# A nanobody against a FeoA-like domain

The starting design is a 123-residue nanobody set against a strand and the neighboring helices of a ferrous iron transporter FeoA-like domain-containing protein from Bacillota.

Target sequence: MKLTDTNSGTQYLVEEIQLELATKRRLESLGMTEGSKIYVMRKKRNGAVIIKIRGTRFALGREIVSGIQVRERTEKRDLT

Starting nanobody: EVQLVESGGGVVQPGRSLRLSCAASGFTFSSYFMHWVRQAPGKGLEWIGNIFTGGDTEYNPSLKSLVTISRDDSTNTLYLQMNSLRAEDTAIYYCARSLIMSIENPLSALDSWGKGTLVTVSS

Structure prediction before any mutation:
Amino acid sequence: MKLTDTNSGTQYLVEEIQLELATKRRLESLGMTEGSKIYVMRKKRNGAVIIKIRGTRFALGREIVSGIQVRERTEKRDLT
Amino acid sequence: EVQLVESGGGVVQPGRSLRLSCAASGFTFSSYFMHWVRQAPGKGLEWIGNIFTGGDTEYNPSLKSLVTISRDDSTNTLYLQMNSLRAEDTAIYYCARSLIMSIENPLSALDSWGKGTLVTVSS
Repeated sequence: MKLTDTNSGTQYLVEEIQLELATKRRLESLGMTEGSKIYVMRKKRNGAVIIKIRGTRFALGREIVSGIQVRERTEKRDLT
Repeated sequence: EVQLVESGGGVVQPGRSLRLSCAASGFTFSSYFMHWVRQAPGKGLEWIGNIFTGGDTEYNPSLKSLVTISRDDSTNTLYLQMNSLRAEDTAIYYCARSLIMSIENPLSALDSWGKGTLVTVSS
């Protein structure tokens, strides 16, 4: 799913960043790479999203948010 | 070429108001968070606030009562309204853009800056 369609208060894993290379590299330098855990804190009406990565909060513009694919974390992998 | 050109600076008396403008070109203005930053003589950069693509604003808590940020996407212009100016508001005022903002360090993700406009608050 796209980051646009996530629910606030939930964690997701980054699957893919479908953005211009320079923008993708900037996100990667902030800790957003494939498999990174992100927490969606708040979604704004203008389409911007506030996320948390490794304790640091970021606001992402709507164009950025629409280019990021995520998946829900499942607890099946955490069962022993 | 990305260009950000600030204007409206000058000498102003304490207690007065001043409105700064930033003319943007060379990019899709409506797609960016826009920011105001200032630097007083001999001091570091101080983030004033930003305005999101939808018009929501966030401000430095120490400046929130003194400033208002607005944008006009039809003219590619960012504004800073400053009220009740004091001598300590003397600084170079910069506009800047970003697609990403770090909330804990708003300056870290700014990718383009204007040359600044000088505001001098003096009696």

Numbering is sequential along each chain and follows no antibody scheme. The binder's CDR3 loop pairs its backbone with target R57, A59 and G61. Beside it, F33 of CDR1 and F52 of CDR2 lie against the surface around target A59, while acidic binder side chains meet target R26, K44 and R57.

All structures and outcomes here are computed predictions, and real binding may differ. Each mutant is made from and compared with the best design so far, called the reference.

## The surface around target A59

F33Y+D56N alters a ring resting on target A48, A59, L60 and G61 and an aspartate salt-bridged to target K44. The pair is expected to hurt. The binder cannot be placed reliably, and either the added hydroxyl or the lost charge could be responsible.

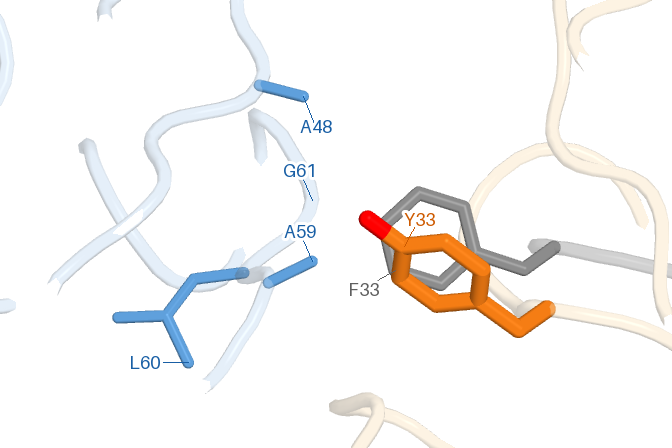
F33Y beside target A48, A59, L60 and G61, with the old side chain gray, the new one orange and target residues blue. Only one of the repeated predictions is pictured each time, with dashes for its possible hydrogen bonds; only those that persist from model to model count as bonds in the text.

F33M+D111G changes the same ring and the aspartate paired with target R26. The prediction is essentially unchanged. M33 only grazes the surface, and binder positions 100, 109 and 111 lose their contacts with target R26, which suggests that those contacts are dispensable here.

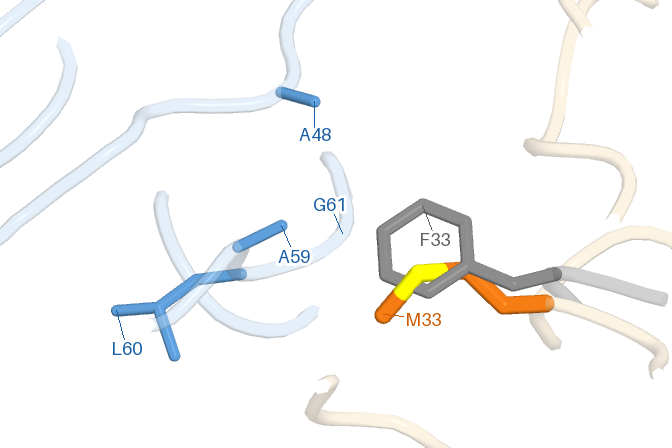
F33M beside target A48, A59, L60 and G61.

F52K replaces the ring lying against target K44 and A59. This mutant comes out behind in the prediction. Its placement is uncertain, but a lysine would plausibly give up aromatic packing and bring positive charge to an already basic patch.

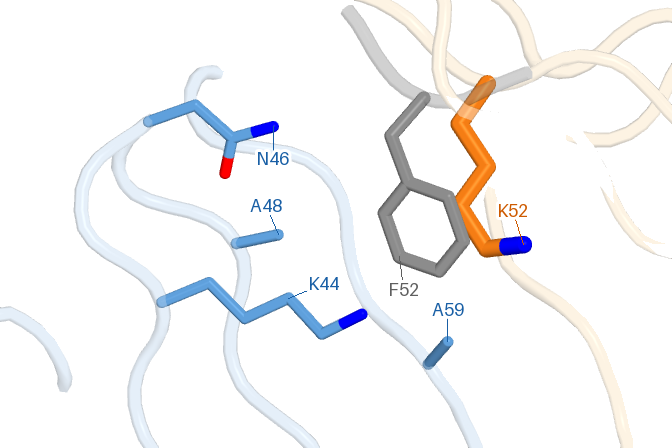
F52K with target K44, N46, A48 and A59.

M101Y changes a residue that both rests on target A59 and hydrogen-bonds to it, backbone to backbone. The mutation is computed to be strongly favorable and enters the reference. Y101 keeps both contacts, while binder F52 shifts from target K44 toward N46 and G61. Binder F33 loses touch with target A48, as does binder I100 with target R26. The ring may reseat the loops, though its own contacts do not explain so large a gain.

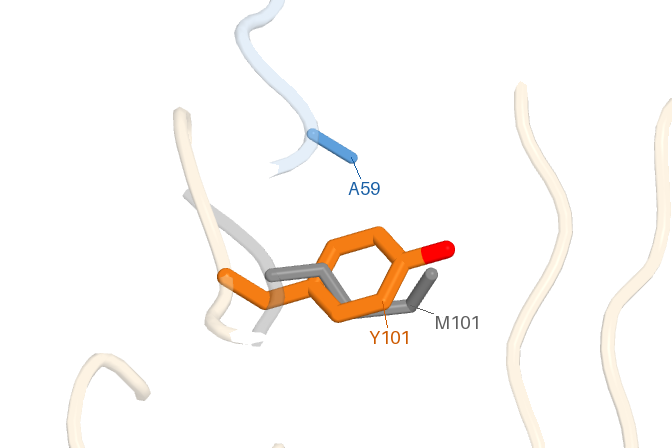
M101Y next to target A59.

## The CDR3 strand and its flanks

F33W+E104D enlarges the ring over target A59, L60 and G61 and shortens the glutamate that holds target R57 by packing, a hydrogen bond and a salt bridge. Together they are expected to hurt badly. No dependable arrangement emerges; the indole may crowd its site, or the aspartate may fall short.

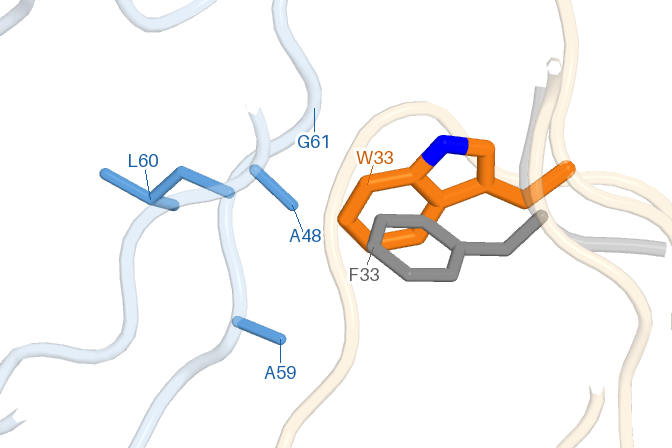
F33W against target A48, A59, L60 and G61.

D56R+I100V reverses the charge facing target K44 and trims an isoleucine nestled among target L27, L30 and L60. The prediction puts this mutant far behind. R56 sits near the like charge of target K44, V100 reaches only target L60, and binder F52 leaves target N46. Repulsion and poorer hydrophobic filling probably both contribute.

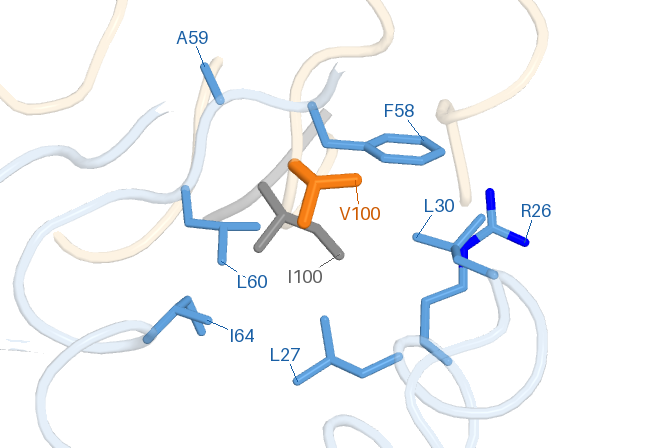
I100V among target L27, L30, L60 and their neighbors.

L99T+Y101R changes residues that pair with the backbone of target G61 and A59 and lean on target I64 and A59, respectively. The combination is computed to be very unfavorable. With no reliable complex to inspect, disturbed strand pairing and loss of the tyrosine ring remain only possible causes.

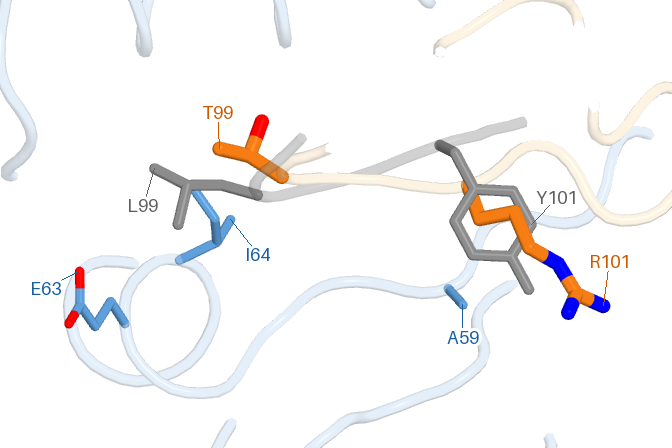
L99T+Y101R near target A59, E63 and I64.

F52Y+S108D adds a hydroxyl to the ring on target N46, A48 and G61 and puts an acid where serine brushes target L30. It comes out behind in the prediction. Y52 lies against target K44 and A59 instead, while D108 remains marginal. The displaced ring or a charge beside leucine could account for the loss.

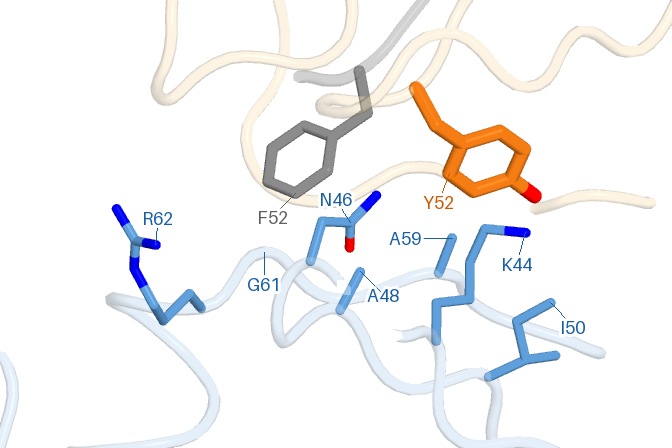
F52Y with target K44, N46, A48, A59 and G61.

I103R replaces an isoleucine that sits against target I50 and R57 and bonds to the latter's backbone. This is expected to hurt greatly. The binder has no well-defined position, plausibly because a positive charge suits neither a nonpolar contact nor a neighboring arginine.

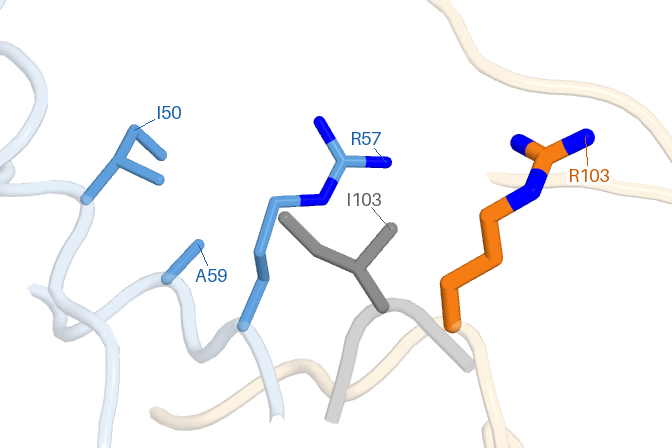
I103R beside target I50, R57 and A59.

In CDR1, S31N changes a serine touching target E63. The mutant is computed to be level with the reference and is not kept. N31 hydrogen-bonds to target R62, apparently trading one peripheral contact for another of similar worth.

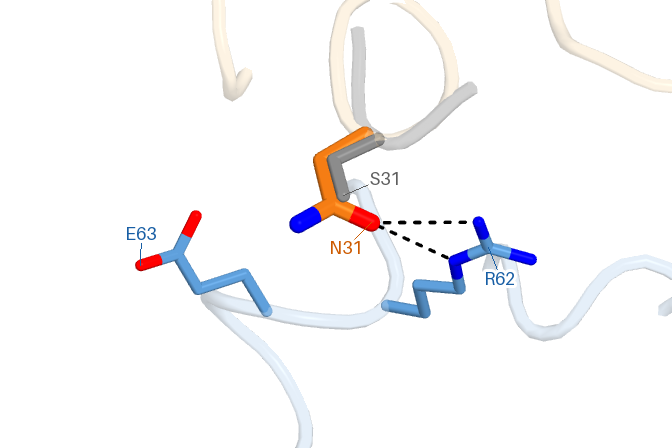
S31N near target R62 and E63.

T53N+L99N alters a threonine whose backbone bonds to target N46 and the leucine at target G61 and I64. The pair is computed to be unfavorable. N53 loses the hydrogen bond, N99 retains the leucine's contacts, and binder F33 regains target A48. The contacts point toward position 53, but the mutations are not tested apart.

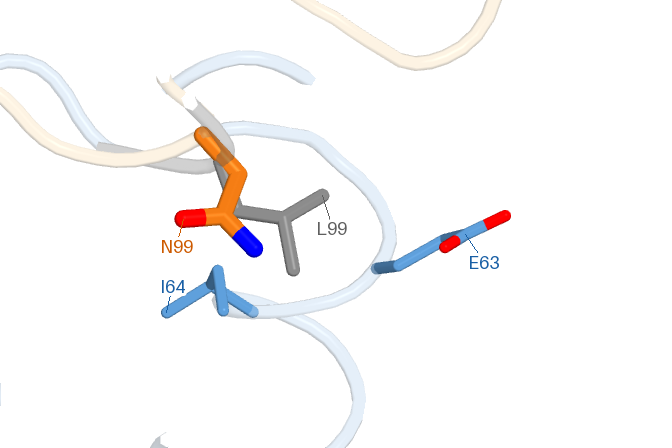
L99N near target E63 and I64.

I103L moves the branch point of the side chain on target I50 and R57. It makes no appreciable difference to the prediction. L103 keeps the backbone bond and contacts target R57, F58 and A59, suggesting that this site accepts more than one aliphatic shape.

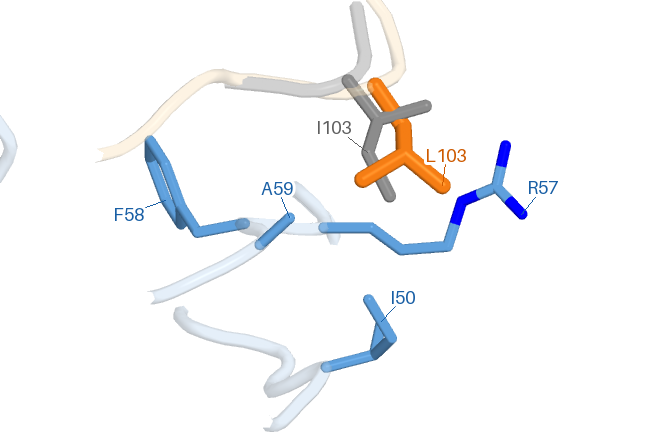
I103L with target I50, R57, F58 and A59.

L99Y+I103E replaces the aliphatic residues lying on target I64 and on target I50 and R57. This mutant falls far behind in the prediction and cannot be positioned with confidence. Charge at position 103 may again be costly, although the bulk of Y99 could also matter.

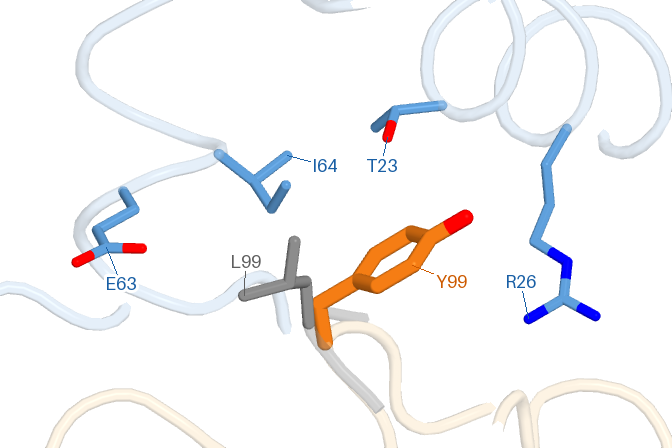
L99Y among target T23, R26, E63 and I64.

S31G+Y101W removes the side chain touching target E63 and enlarges the ring on target A59. The changes are expected to hurt. G31 makes no lasting contact, W101 preserves the tyrosine's contacts, and binder D56 gains a hydrogen bond to target N46. A looser CDR1 or a poorer fit of the indole might be the cause.

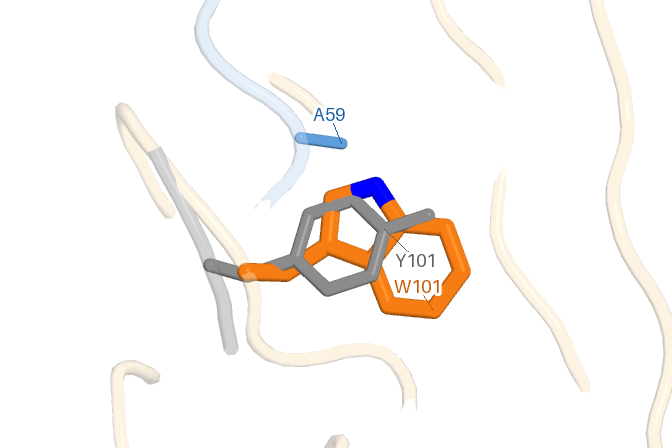
Y101W next to target A59.

## The basic rim

A109G removes a methyl group from a residue that only skims target R26. The mutation is computed to be favorable and is carried forward. G109 stays just as peripheral, and binder I100 loses contact with target L30. The contacts do not explain the gain; glycine may let the loop adopt an easier conformation.

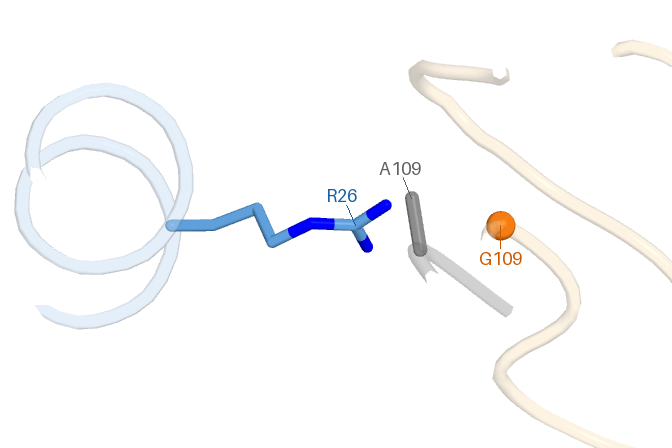
A109G near target R26.

E104S takes away the glutamate's salt bridge and hydrogen bond to target R57. The predicted effect is neutral, so E104 stays. S104 makes no persistent contact, while binder I103 gains target F58. The salt bridge may be worth little, or the new packing may offset its loss.

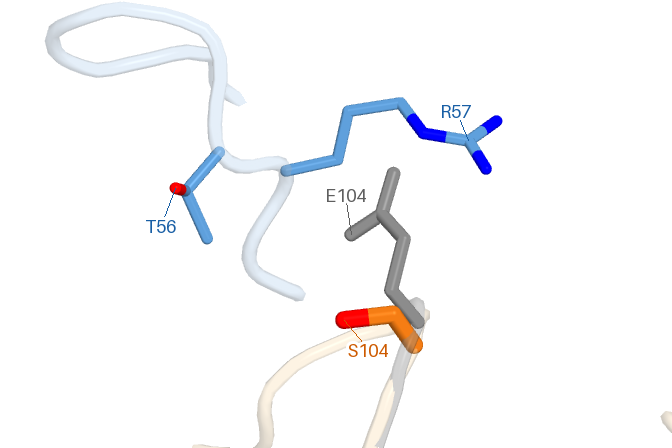
E104S beside target T56 and R57.

S30E+S31N changes one serine at the edge of target R62 and another that touches and hydrogen-bonds to target E63. The mutant comes out even in the prediction and is set aside. E30 forms a salt bridge and N31 a hydrogen bond, both with target R62. Competition from water may leave such contacts little net value.

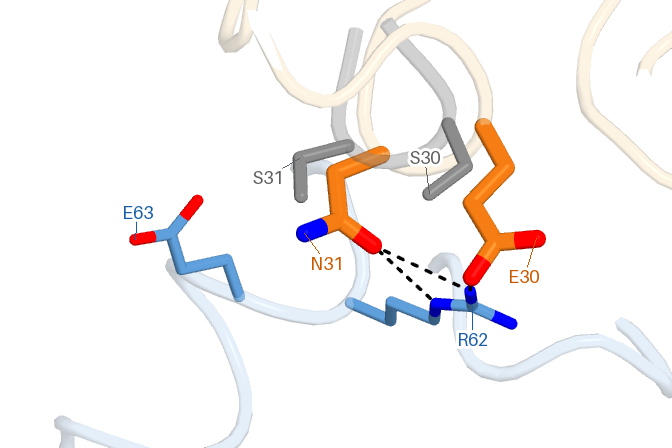
S30E+S31N near target R62 and E63.

S31N+L99D changes the serine on target E63 along with the leucine that bonds to target G61 and leans on I64. This pair is expected to help, and both mutations join the reference. D99 keeps the leucine's contacts and adds a salt bridge to target R26, while binder N31 and S30 hydrogen-bond to target R62. Because S31N alone is neutral in an earlier reference, the new charge pair is the likelier source, though the mutations may cooperate.

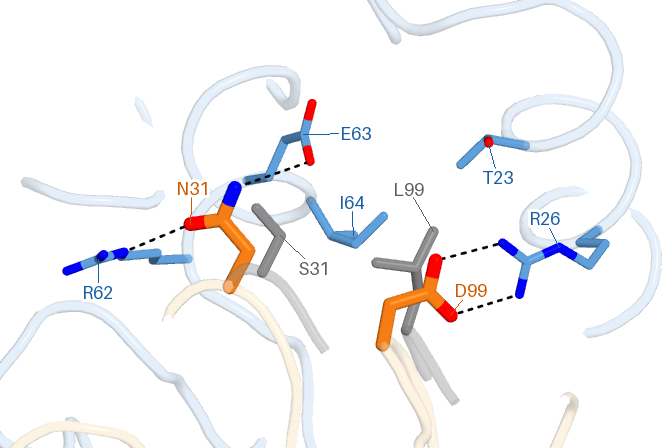
S31N+L99D with target R26, R62, E63 and I64.

F52W+T53S enlarges the ring on target N46, A48, G61 and R62 and trims the threonine against target N46. The mutant comes out ahead in the prediction and becomes the reference. W52 retains those contacts, reaches target K44 and hydrogen-bonds to the backbone of target R45. The backbones of binder S53 and S30 bond to target N46 and R62, respectively. An indole offers both a broader face and a hydrogen-bond donor, which may suit this loop, but its share cannot be separated from the serine's.

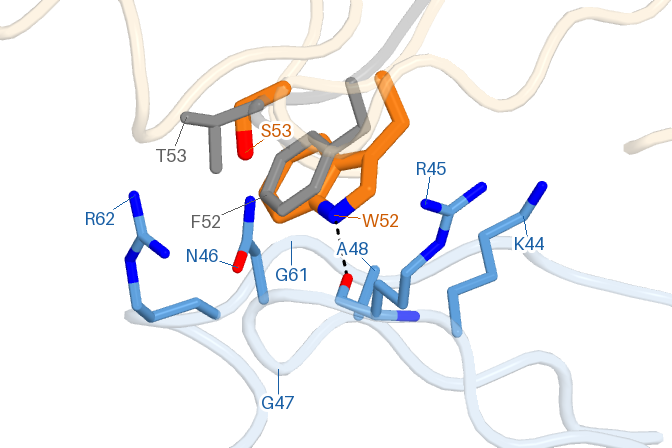
F52W+T53S against target K44, R45, N46, A48, G61 and R62.

## The interface as a whole

The best design carries S31N+F52W+T53S+L99D+M101Y+A109G. It comes out far ahead of the start in the prediction, with a confidently modelled interface.

Final nanobody: EVQLVESGGGVVQPGRSLRLSCAASGFTFSNYFMHWVRQAPGKGLEWIGNIWSGGDTEYNPSLKSLVTISRDDSTNTLYLQMNSLRAEDTAIYYCARSDIYSIENPLSGLDSWGKGTLVTVSS

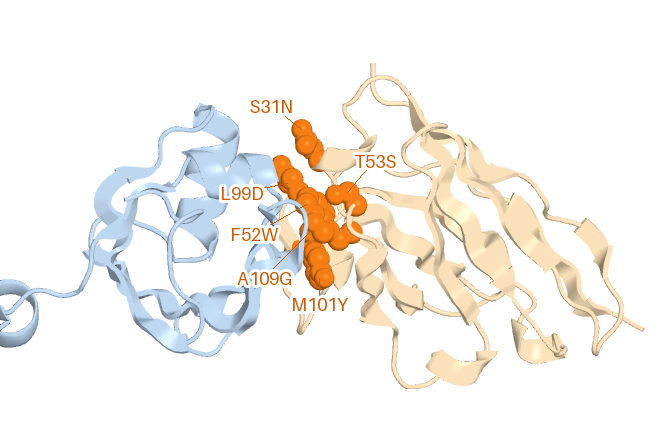
The final complex, with the target pale blue, the binder pale orange and side chains that differ from the start as orange spheres.

The predictions favor a CDR3 whose backbone at positions 99, 101 and 103 pairs with target G61, A59 and R57. Along it, tyrosine at 101 gives the clearest single gain, and position 103 suits isoleucine or leucine. The best design also uses isoleucine at 100 to reach target L27, L60 and I64, aspartate at 99 to meet target R26, and glycine at 109. Beside the strand, the favored arrangement has phenylalanine at 33 over target A59 to G61, and tryptophan at 52 with serine at 53 against the loop around target N46.

Acidic side chains complement the basic rim, yet an individual salt bridge from binder position 30, 104 or 111 can come or go with little predicted effect. The predictions argue most directly against positive charge at binder positions 52 and 103. On the weaker evidence of paired mutations, they also discourage arginine at 56 or 101, glutamate at 103, a larger ring at 33 and a smaller side chain at 100.